Substitutions in a nanobody against a bacterial pterin-4-alpha-carbinolamine dehydratase

How can one small binder cover a surface that mixes hydrocarbon, exposed backbone and charges of both signs? Nonpolar groups favor burial, while polar groups that lose their water need new partners. This is the problem posed by a helix, a loop and neighboring strands on a putative bacterial pterin-4-alpha-carbinolamine dehydratase, shown here as a sequence that may be one domain of the protein.

Target sequence: MTAQELAQQHCTPQKGAHKRLSGETLAKHLLTVPGWIEADNHIAKDFQFTDYEQVVGFVNQVAALATAEDHHPDIMFGFNRVRIVFTTHSVRGVSMNDLICAARIEAMRSA

Starting nanobody (VHH): QVQLQESGGGLVQAGGSLRLSCAASGTIRKILFAGWYRQAPGKERELVAGITSKGIPAYADSVKGRFTISRDNAKNTVYLQMNSLKPEDTAVYYCAVVAIDRSSGGFMSNYWGQGTQVTVSS

Folding the sequences together gives this model.
Amino acid sequence: MTAQELAQQHCTPQKGAHKRLSGETLAKHLLTVPGWIEADNHIAKDFQFTDYEQVVGFVNQVAALATAEDHHPDIMFGFNRVRIVFTTHSVRGVSMNDLICAARIEAMRSA
Amino acid sequence: QVQLQESGGGLVQAGGSLRLSCAASGTIRKILFAGWYRQAPGKERELVAGITSKGIPAYADSVKGRFTISRDNAKNTVYLQMNSLKPEDTAVYYCAVVAIDRSSGGFMSNYWGQGTQVTVSS
């Protein structure tokens, strides 16, 4: 599945351990969204910007996406960079919702 | 500044082998994820292989069983062993890594190499 195909999907409720991604399956999905890594049952990426106005704009776009998908990241940001962190608590790790949101964020930046 | 140096490309006959290396230059503290991508003339760039910080590999279906990705954390280097090469493996191969630079305060950056040509003759 390509990043473009992932970005066209929507988050859905994820229940049960069989929805958790790990091992080679997760690593293969991370290849489709360059810059994202897995750590401690989360996926994360850092984004660089030139000024704080661009940072705030990006943060607001991510928040709007999260609200629309009902799937929310942790967002840490400063003067010229943002860290976006996703996990799926109901599966105690990474699910397709996390990858869908990562792909949607990447598609936002291409537009 | 971090630079990635790909090496090990070249011309090889079908059925042959090559080993690609991707060395991250001296300010890298940690590689968190690494991947190899390739692009043939007139085609879109495609994923080839990746490896996580825990050493878990993943492969595109077209190369699985023939290619092996590995990493040497002490050398900040990622390898792609390519066996049983076919003419359709001909492409420019790019290394990409997500890494923390020593001076970045823990900031994770995505770095791309300039590419190395692999040509497989029939």

All structures and binding effects described here come from computation, and none has been measured. Residues are numbered sequentially along each chain, without an antibody numbering scheme. Substitutions are always in the nanobody, and each trial is compared with the template, the best design so far.

Initially, the nanobody's CDR1 lies against target Leu30, Leu31 and Ile37, and CDR2 runs beside the helix bearing Ala27. CDR3 reaches target Gly35 and the strands carrying Asp46 and Arg81. Framework residues Asp61 and Lys64 form salt bridges with target Lys28 and Glu24, respectively.

Trial 1. What does L32K+I56Y, in CDR1 and CDR2, do to predicted binding?

Result: It is greatly reduced. Lys32 still rests on target Ile37 and Tyr56 on target Gly23, but nanobody Phe107 and Trp112 lose contact with target Gln48 and Pro34. A charge beside isoleucine or a bulky ring against the helix could be unfavorable; the pairing leaves the cause open.

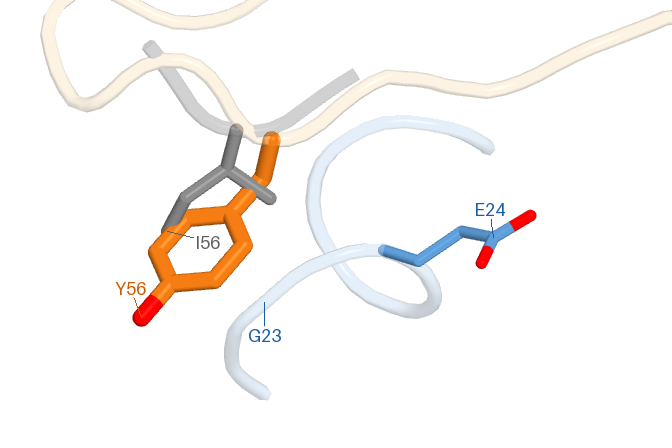
I56Y near target Gly23 and Glu24, with the old side chain gray, the new one orange and target residues blue. Dashes in these pictures mark polar contacts in a single prediction; the description keeps to bonds found in a majority of the models.

Trial 2. How does P57M+F107W, in CDR2 and CDR3, compare with the template?

Result: It ranks higher, and both substitutions are carried forward. Position 57 only grazes target Glu24 either way. Phe107 lay against target Asp46, Phe47, Gln48 and Arg81, whereas Trp107 covers Asp46, Arg81, Val82 and Arg83. The broader ring plausibly suits the long arginine side chains, though its effect is not isolated. Nanobody Ser104 loses a backbone hydrogen bond to target Arg81 in this model.

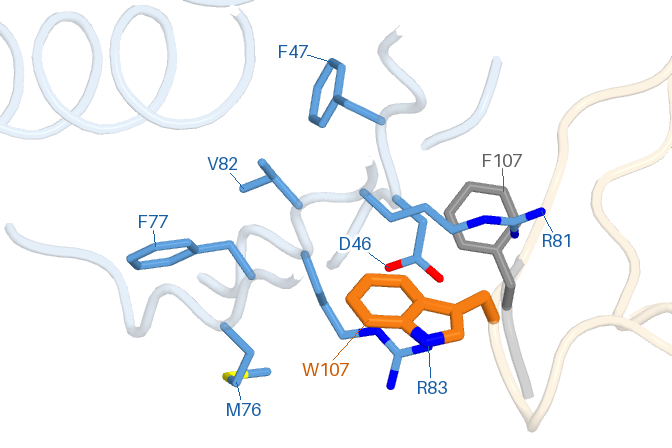
F107W among target residues including Asp46, Arg81, Val82 and Arg83.

Trial 3. What follows from V98S+M108N, both in CDR3?

Result: Predicted affinity is much lower. Val98 packed against target Gly35 and Ile37, which Ser98 hardly reaches. Met108 spanned target Ile37, Ala44, Lys45 and Asp46; Asn108 packs only against Asp46, although its backbone bonds to both Asp46 and Gln48. Both substitutions withdraw hydrocarbon from Ile37, and the polar contacts gained apparently cannot compensate.

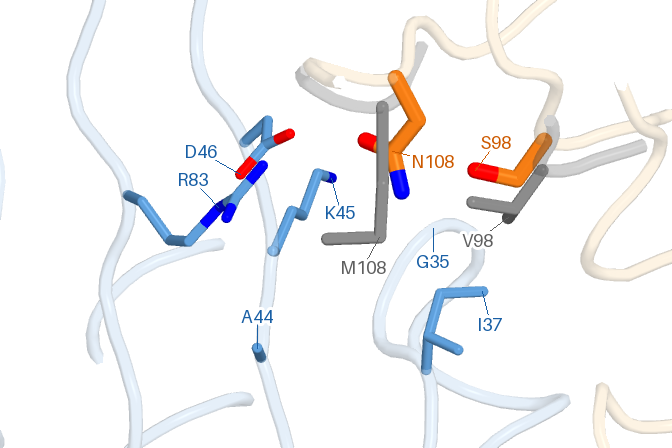
V98S+M108N with target Gly35, Ile37, Ala44, Lys45 and Asp46.

Trial 4. Where does W107N+M108P, at adjacent CDR3 positions, rank?

Result: It ranks far lower. No reliable binding pose emerges, so the new contacts are unknown. Chemically, asparagine lacks the broad face of Trp107, and proline has neither the reach of Met108 nor a backbone NH. Either might disrupt the fit along the target strand at Asp46.

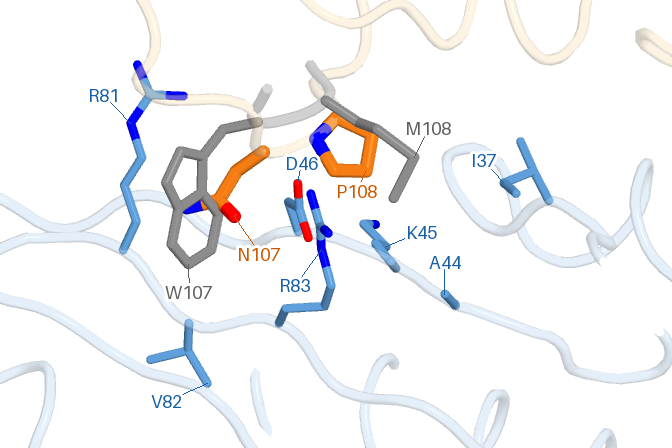
W107N+M108P laid onto the earlier design's pose, near target Ile37, Asp46, Arg81 and Arg83.

Trial 5. How does the CDR3 substitution N110L fare?

Result: Predicted binding is improved, and this design becomes the template. Asn110 contacted target Gly35, while Leu110 covers Pro34 as well. Framework Leu47 also gains contact with target Thr32. The credit belongs to this one substitution, probably because leucine suits the nonpolar proline ring better than an amide does.

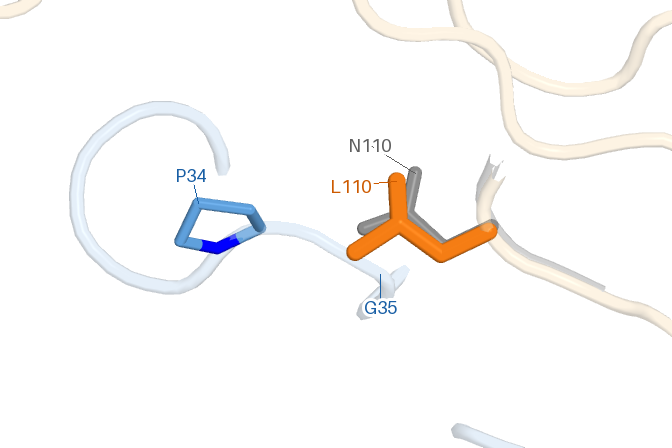
N110L beside target Pro34 and Gly35.

Trial 6. What is the effect of F33L+G35K in CDR1?

Result: The variant scores far below the template. Leu33 keeps the phenylalanine's contacts with target Leu31 and Ile37. Nanobody Gly35 scarcely met Leu31, whereas Lys35 packs against it and hydrogen-bonds to the target backbone at Leu31 and Val33. However, framework Tyr37 loses its own bond to Leu31 and its packing on target Leu31 and Pro34. Lysine may be displacing a better partner, though Leu33 could share the blame.

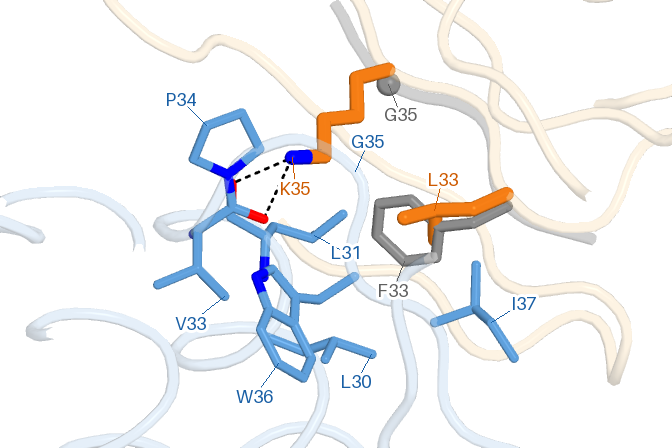
F33L+G35K near target Leu31, Val33, Pro34 and Ile37.

Trial 7. How does predicted affinity respond to L32F+A58I, in CDR1 and CDR2?

Result: It is far lower. Phe32 contacts target Ile37, as leucine did. Ala58 sat against target Ala27 and Lys28, and Ile58 adds Glu24 and Leu31, while framework Leu47 loses target Thr32. Wider contact need not mean better fit: isoleucine may crowd the helix, although the cost could also come from Phe32.

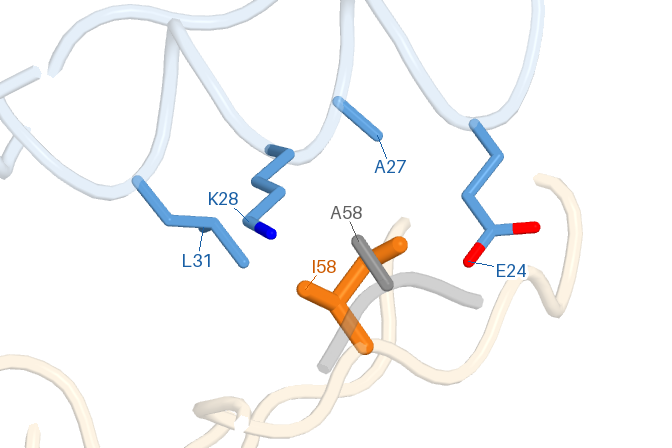
A58I facing target Glu24, Ala27, Lys28 and Leu31.

Trial 8. What happens with F33Q+V98T, in CDR1 and CDR3?

Result: The design scores above the template and replaces it. Gln33 preserves the packing of Phe33 against target Leu31 and Ile37 and adds a hydrogen bond to the backbone of target Trp36. Thr98, shaped much like valine, stays on target Gly35 and Ile37. In CDR2, Thr52 gains packing on target Ala27 and Leu31, and Ser53 bonds to the backbone of target Glu38. Satisfying exposed backbone while retaining packing is a likely benefit, but neither substitution is tested alone.

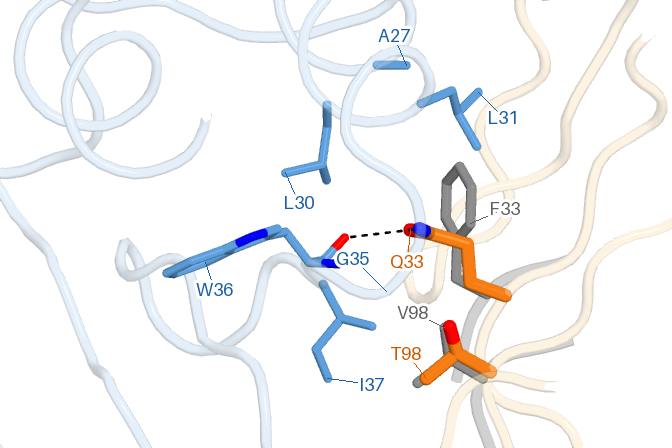
F33Q+V98T with target Leu31, Gly35, Trp36 and Ile37.

Trial 9. How does A34L+T98H, in CDR1 and CDR3, score?

Result: It scores far below the template. Nanobody position 34 remains only marginally in touch with target Leu31. His98 keeps the threonine's contacts with target Gly35 and Ile37 and adds a hydrogen bond to that glycine's backbone. These contacts do not explain the drop; strain from either larger side chain is one possibility.

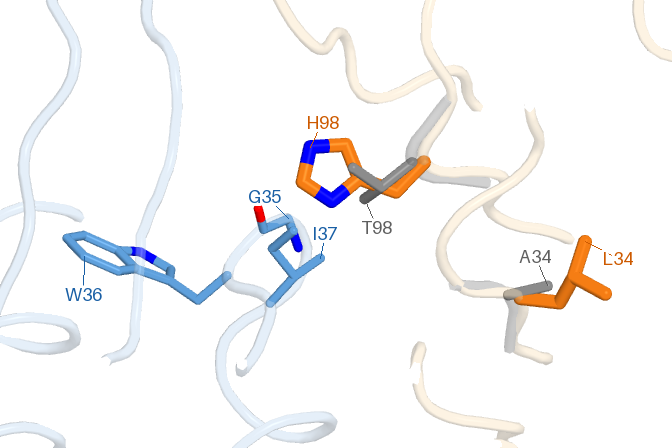
A34L+T98H near target Gly35, Trp36 and Ile37.

Trial 10. What does M57F+Y59N in CDR2 do?

Result: Predicted binding is essentially unchanged, and the template stays. Phe57, like methionine, only brushes target Glu24. Asn59 keeps the hydrogen bond that Tyr59 made to target Lys28 through its own backbone, which suggests why the ring is dispensable.

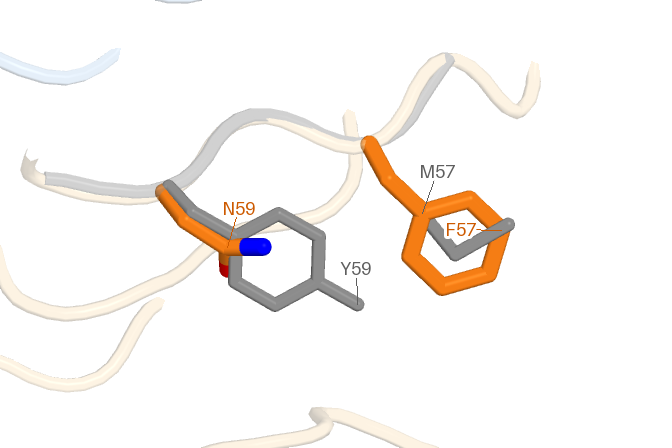
M57F+Y59N, with no target residue near enough to be drawn.

Trial 11. Where does L110Y in CDR3 stand against the template?

Result: It ranks lower. Tyr110 covers the same target Pro34 and Gly35 as leucine. Nanobody Thr98 gains a bond to the backbone of that glycine, but framework Lys64 comes close to the like charge of target Lys28. Taken with the asparagine result, this suggests that a moderately sized aliphatic side chain fits best here.

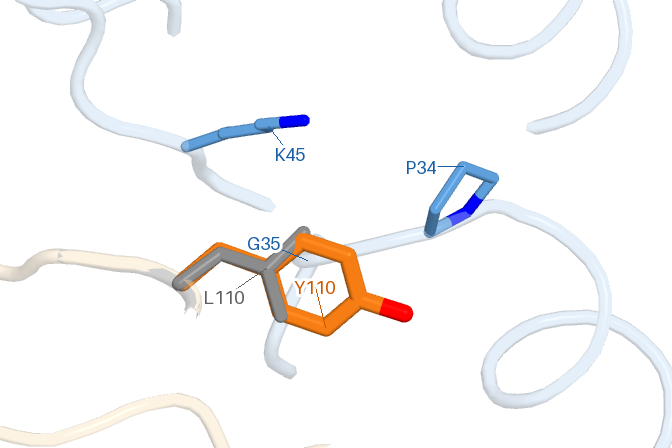
L110Y near target Pro34, Gly35 and Lys45.

Trial 12. What does G50S+T52V in CDR2 mean for predicted binding?

Result: It is sharply reduced. Ser50 presses against target Leu31, which glycine barely reached, while Val52 keeps the threonine's contact with target Ala27 but loses Leu31. Nanobody Gln33, Lys54 and Ile56 also lose packing on target Leu31, Glu38 and Ala27, respectively. Added bulk at 50 may push the surfaces apart, or the hydroxyl of Thr52 may matter.

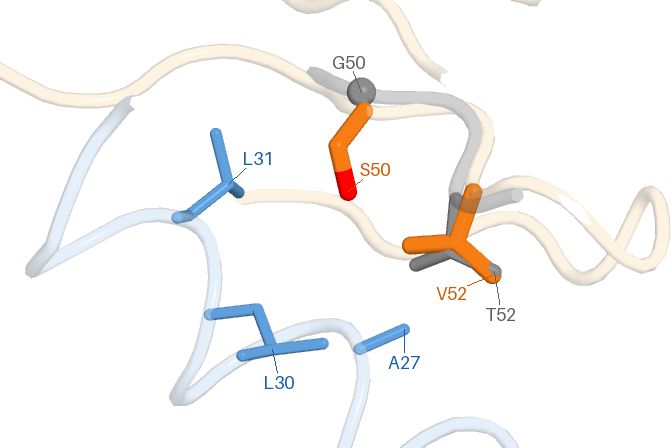
G50S+T52V beside target Ala27, Leu30 and Leu31.

Trial 13. How does S104R+S109A in CDR3 compare?

Result: It ranks about level with the template and is not kept. Arg104 retains the backbone bond to target Arg81 seen with serine in this template, and adds packing and a hydrogen bond with target Gln48. Ala109 gives up the serine's faint contact with Gln48. Nanobody Gly106 and Met108 lose backbone bonds to target Arg83 and Gln48, so gains and losses may cancel.

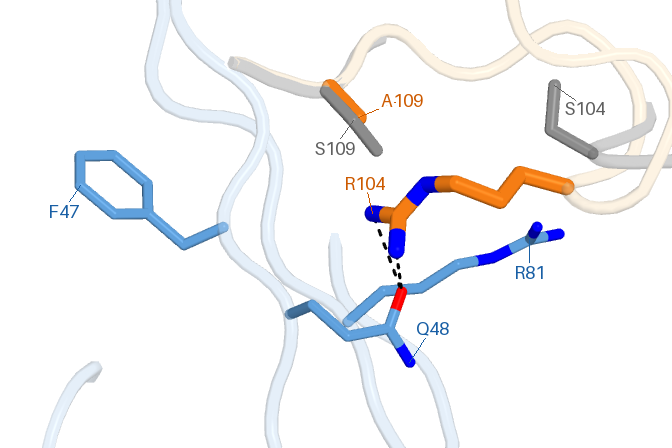
S104R+S109A near target Phe47, Gln48 and Arg81.

Trial 14. What comes of S109N in CDR3?

Result: Predicted affinity is about the same, so Ser109 remains. Asparagine turns a glancing contact with target Gln48 into a hydrogen bond. That bond probably just replaces ones both amides could make with water.

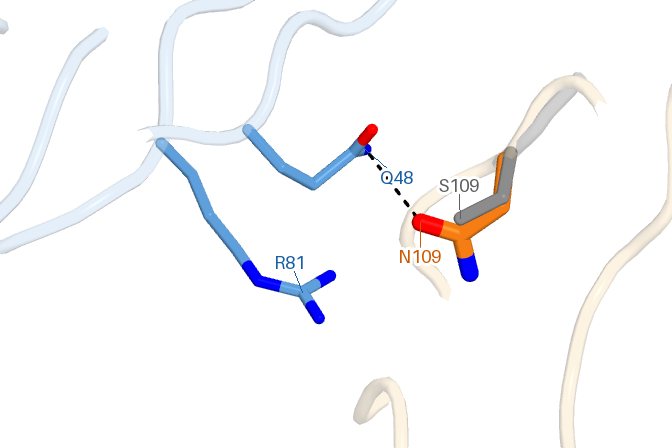
S109N with target Gln48 and Arg81.

Trial 15. How does Y59G+G106K, in CDR2 and CDR3, fare?

Result: It scores roughly even with the template, which is retained. Gly59 loses the backbone bond to target Lys28, and framework Lys64 loses its salt bridge with target Glu24. Lys106 bonds through its backbone to target Arg83, just as glycine did. The lost polar contacts appear to count for little, unless Lys106 offsets them.

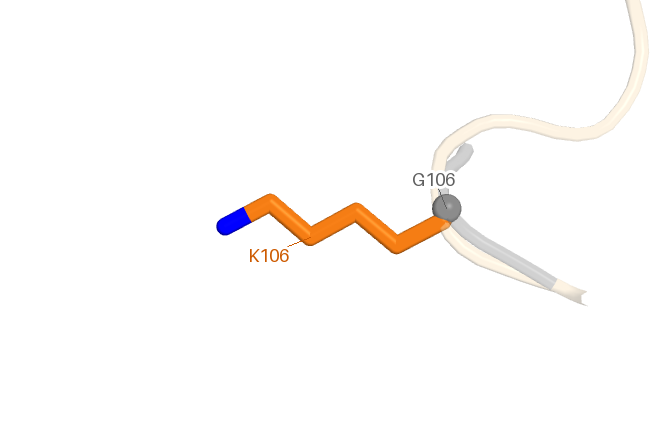
G106K, with no target residue close enough to be drawn.

Trial 16. What effect does S53D in CDR2 have?

Result: Predicted binding is effectively unchanged, and the substitution is not adopted. Ser53 hydrogen-bonded to the backbone of target Glu38, whereas Asp53 packs against target Ile37. The serine's bond therefore seems replaceable.

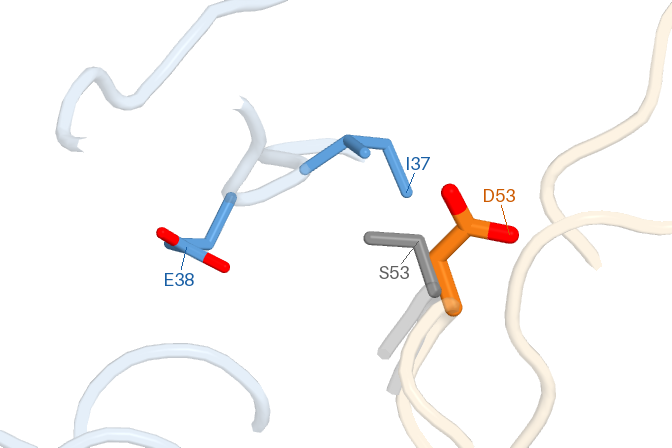
S53D beside target Ile37 and Glu38.

Trial 17. How does L32N+I56F, in CDR1 and CDR2, rank?

Result: It ranks lower than the template. Asn32 packs against target Ile37, which Leu32 only skims in this template. Phe56 keeps the isoleucine's contact with target Gly23 but loses Ala27. Nanobody Tyr59, Lys64 and Met108 lose interactions with target Lys28, Glu24 and Lys45, respectively. As with Tyr56, a ring may sit poorly on the helix, but position 32 changes in both cases.

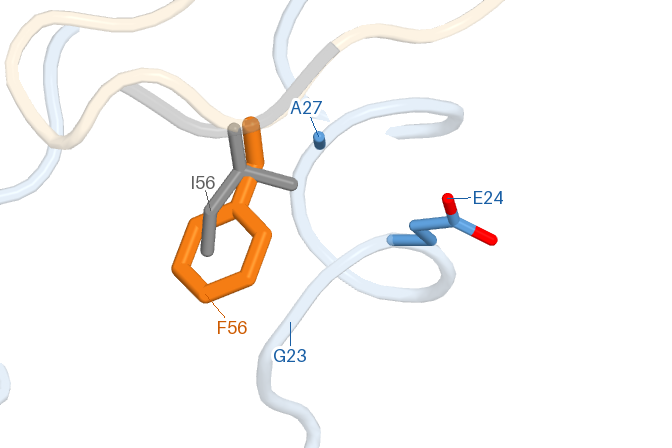
I56F near target Gly23, Glu24 and Ala27.

The best design overall comes from trial 8. It carries F33Q+P57M+V98T+F107W+N110L and ranks far higher than the start, with a confidently predicted interface.

Final nanobody: QVQLQESGGGLVQAGGSLRLSCAASGTIRKILQAGWYRQAPGKERELVAGITSKGIMAYADSVKGRFTISRDNAKNTVYLQMNSLKPEDTAVYYCAVTAIDRSSGGWMSLYWGQGTQVTVSS

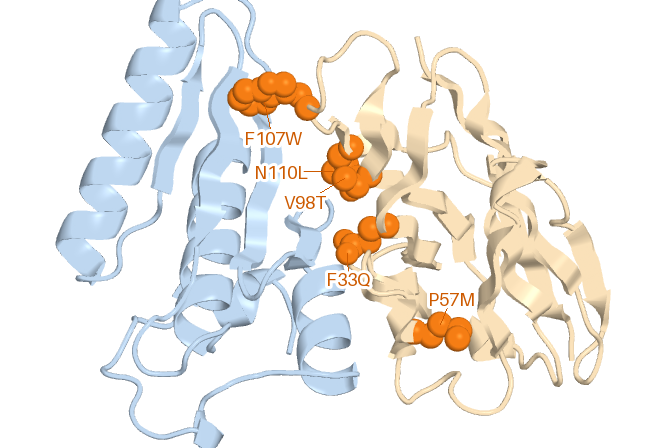
The whole final complex, with the target pale blue, the binder pale orange and side chains that differ from the start shown as orange spheres.

What does this target want from a binder? The predictions favor close packing over its Leu31, Pro34, Gly35 and Ile37, together with hydrogen bonds to nearby backbone. Nanobody Gln33 and framework Tyr37 each supply both. A small branched side chain suits binder position 98, and leucine suits 110, the clearest preference because it rests on single substitutions. Along the target strands, the favored combination is a broad aromatic at binder position 107, over Arg81 and Arg83, and a long nonpolar side chain at 108, reaching from Ile37 to Asp46.

With less certainty, since these changes come in pairs, the predictions favor keeping binder Leu32, Thr52 and Ile56, and avoiding added bulk at positions 34, 35, 50 and 58. Binder positions 53, 57, 59, 104, 106 and 109 appear tolerant of the substitutions tried. Above all, the predictions favor keeping the existing packing intact, since extra hydrogen bonds bring no gain in the trials where they accompany its loss.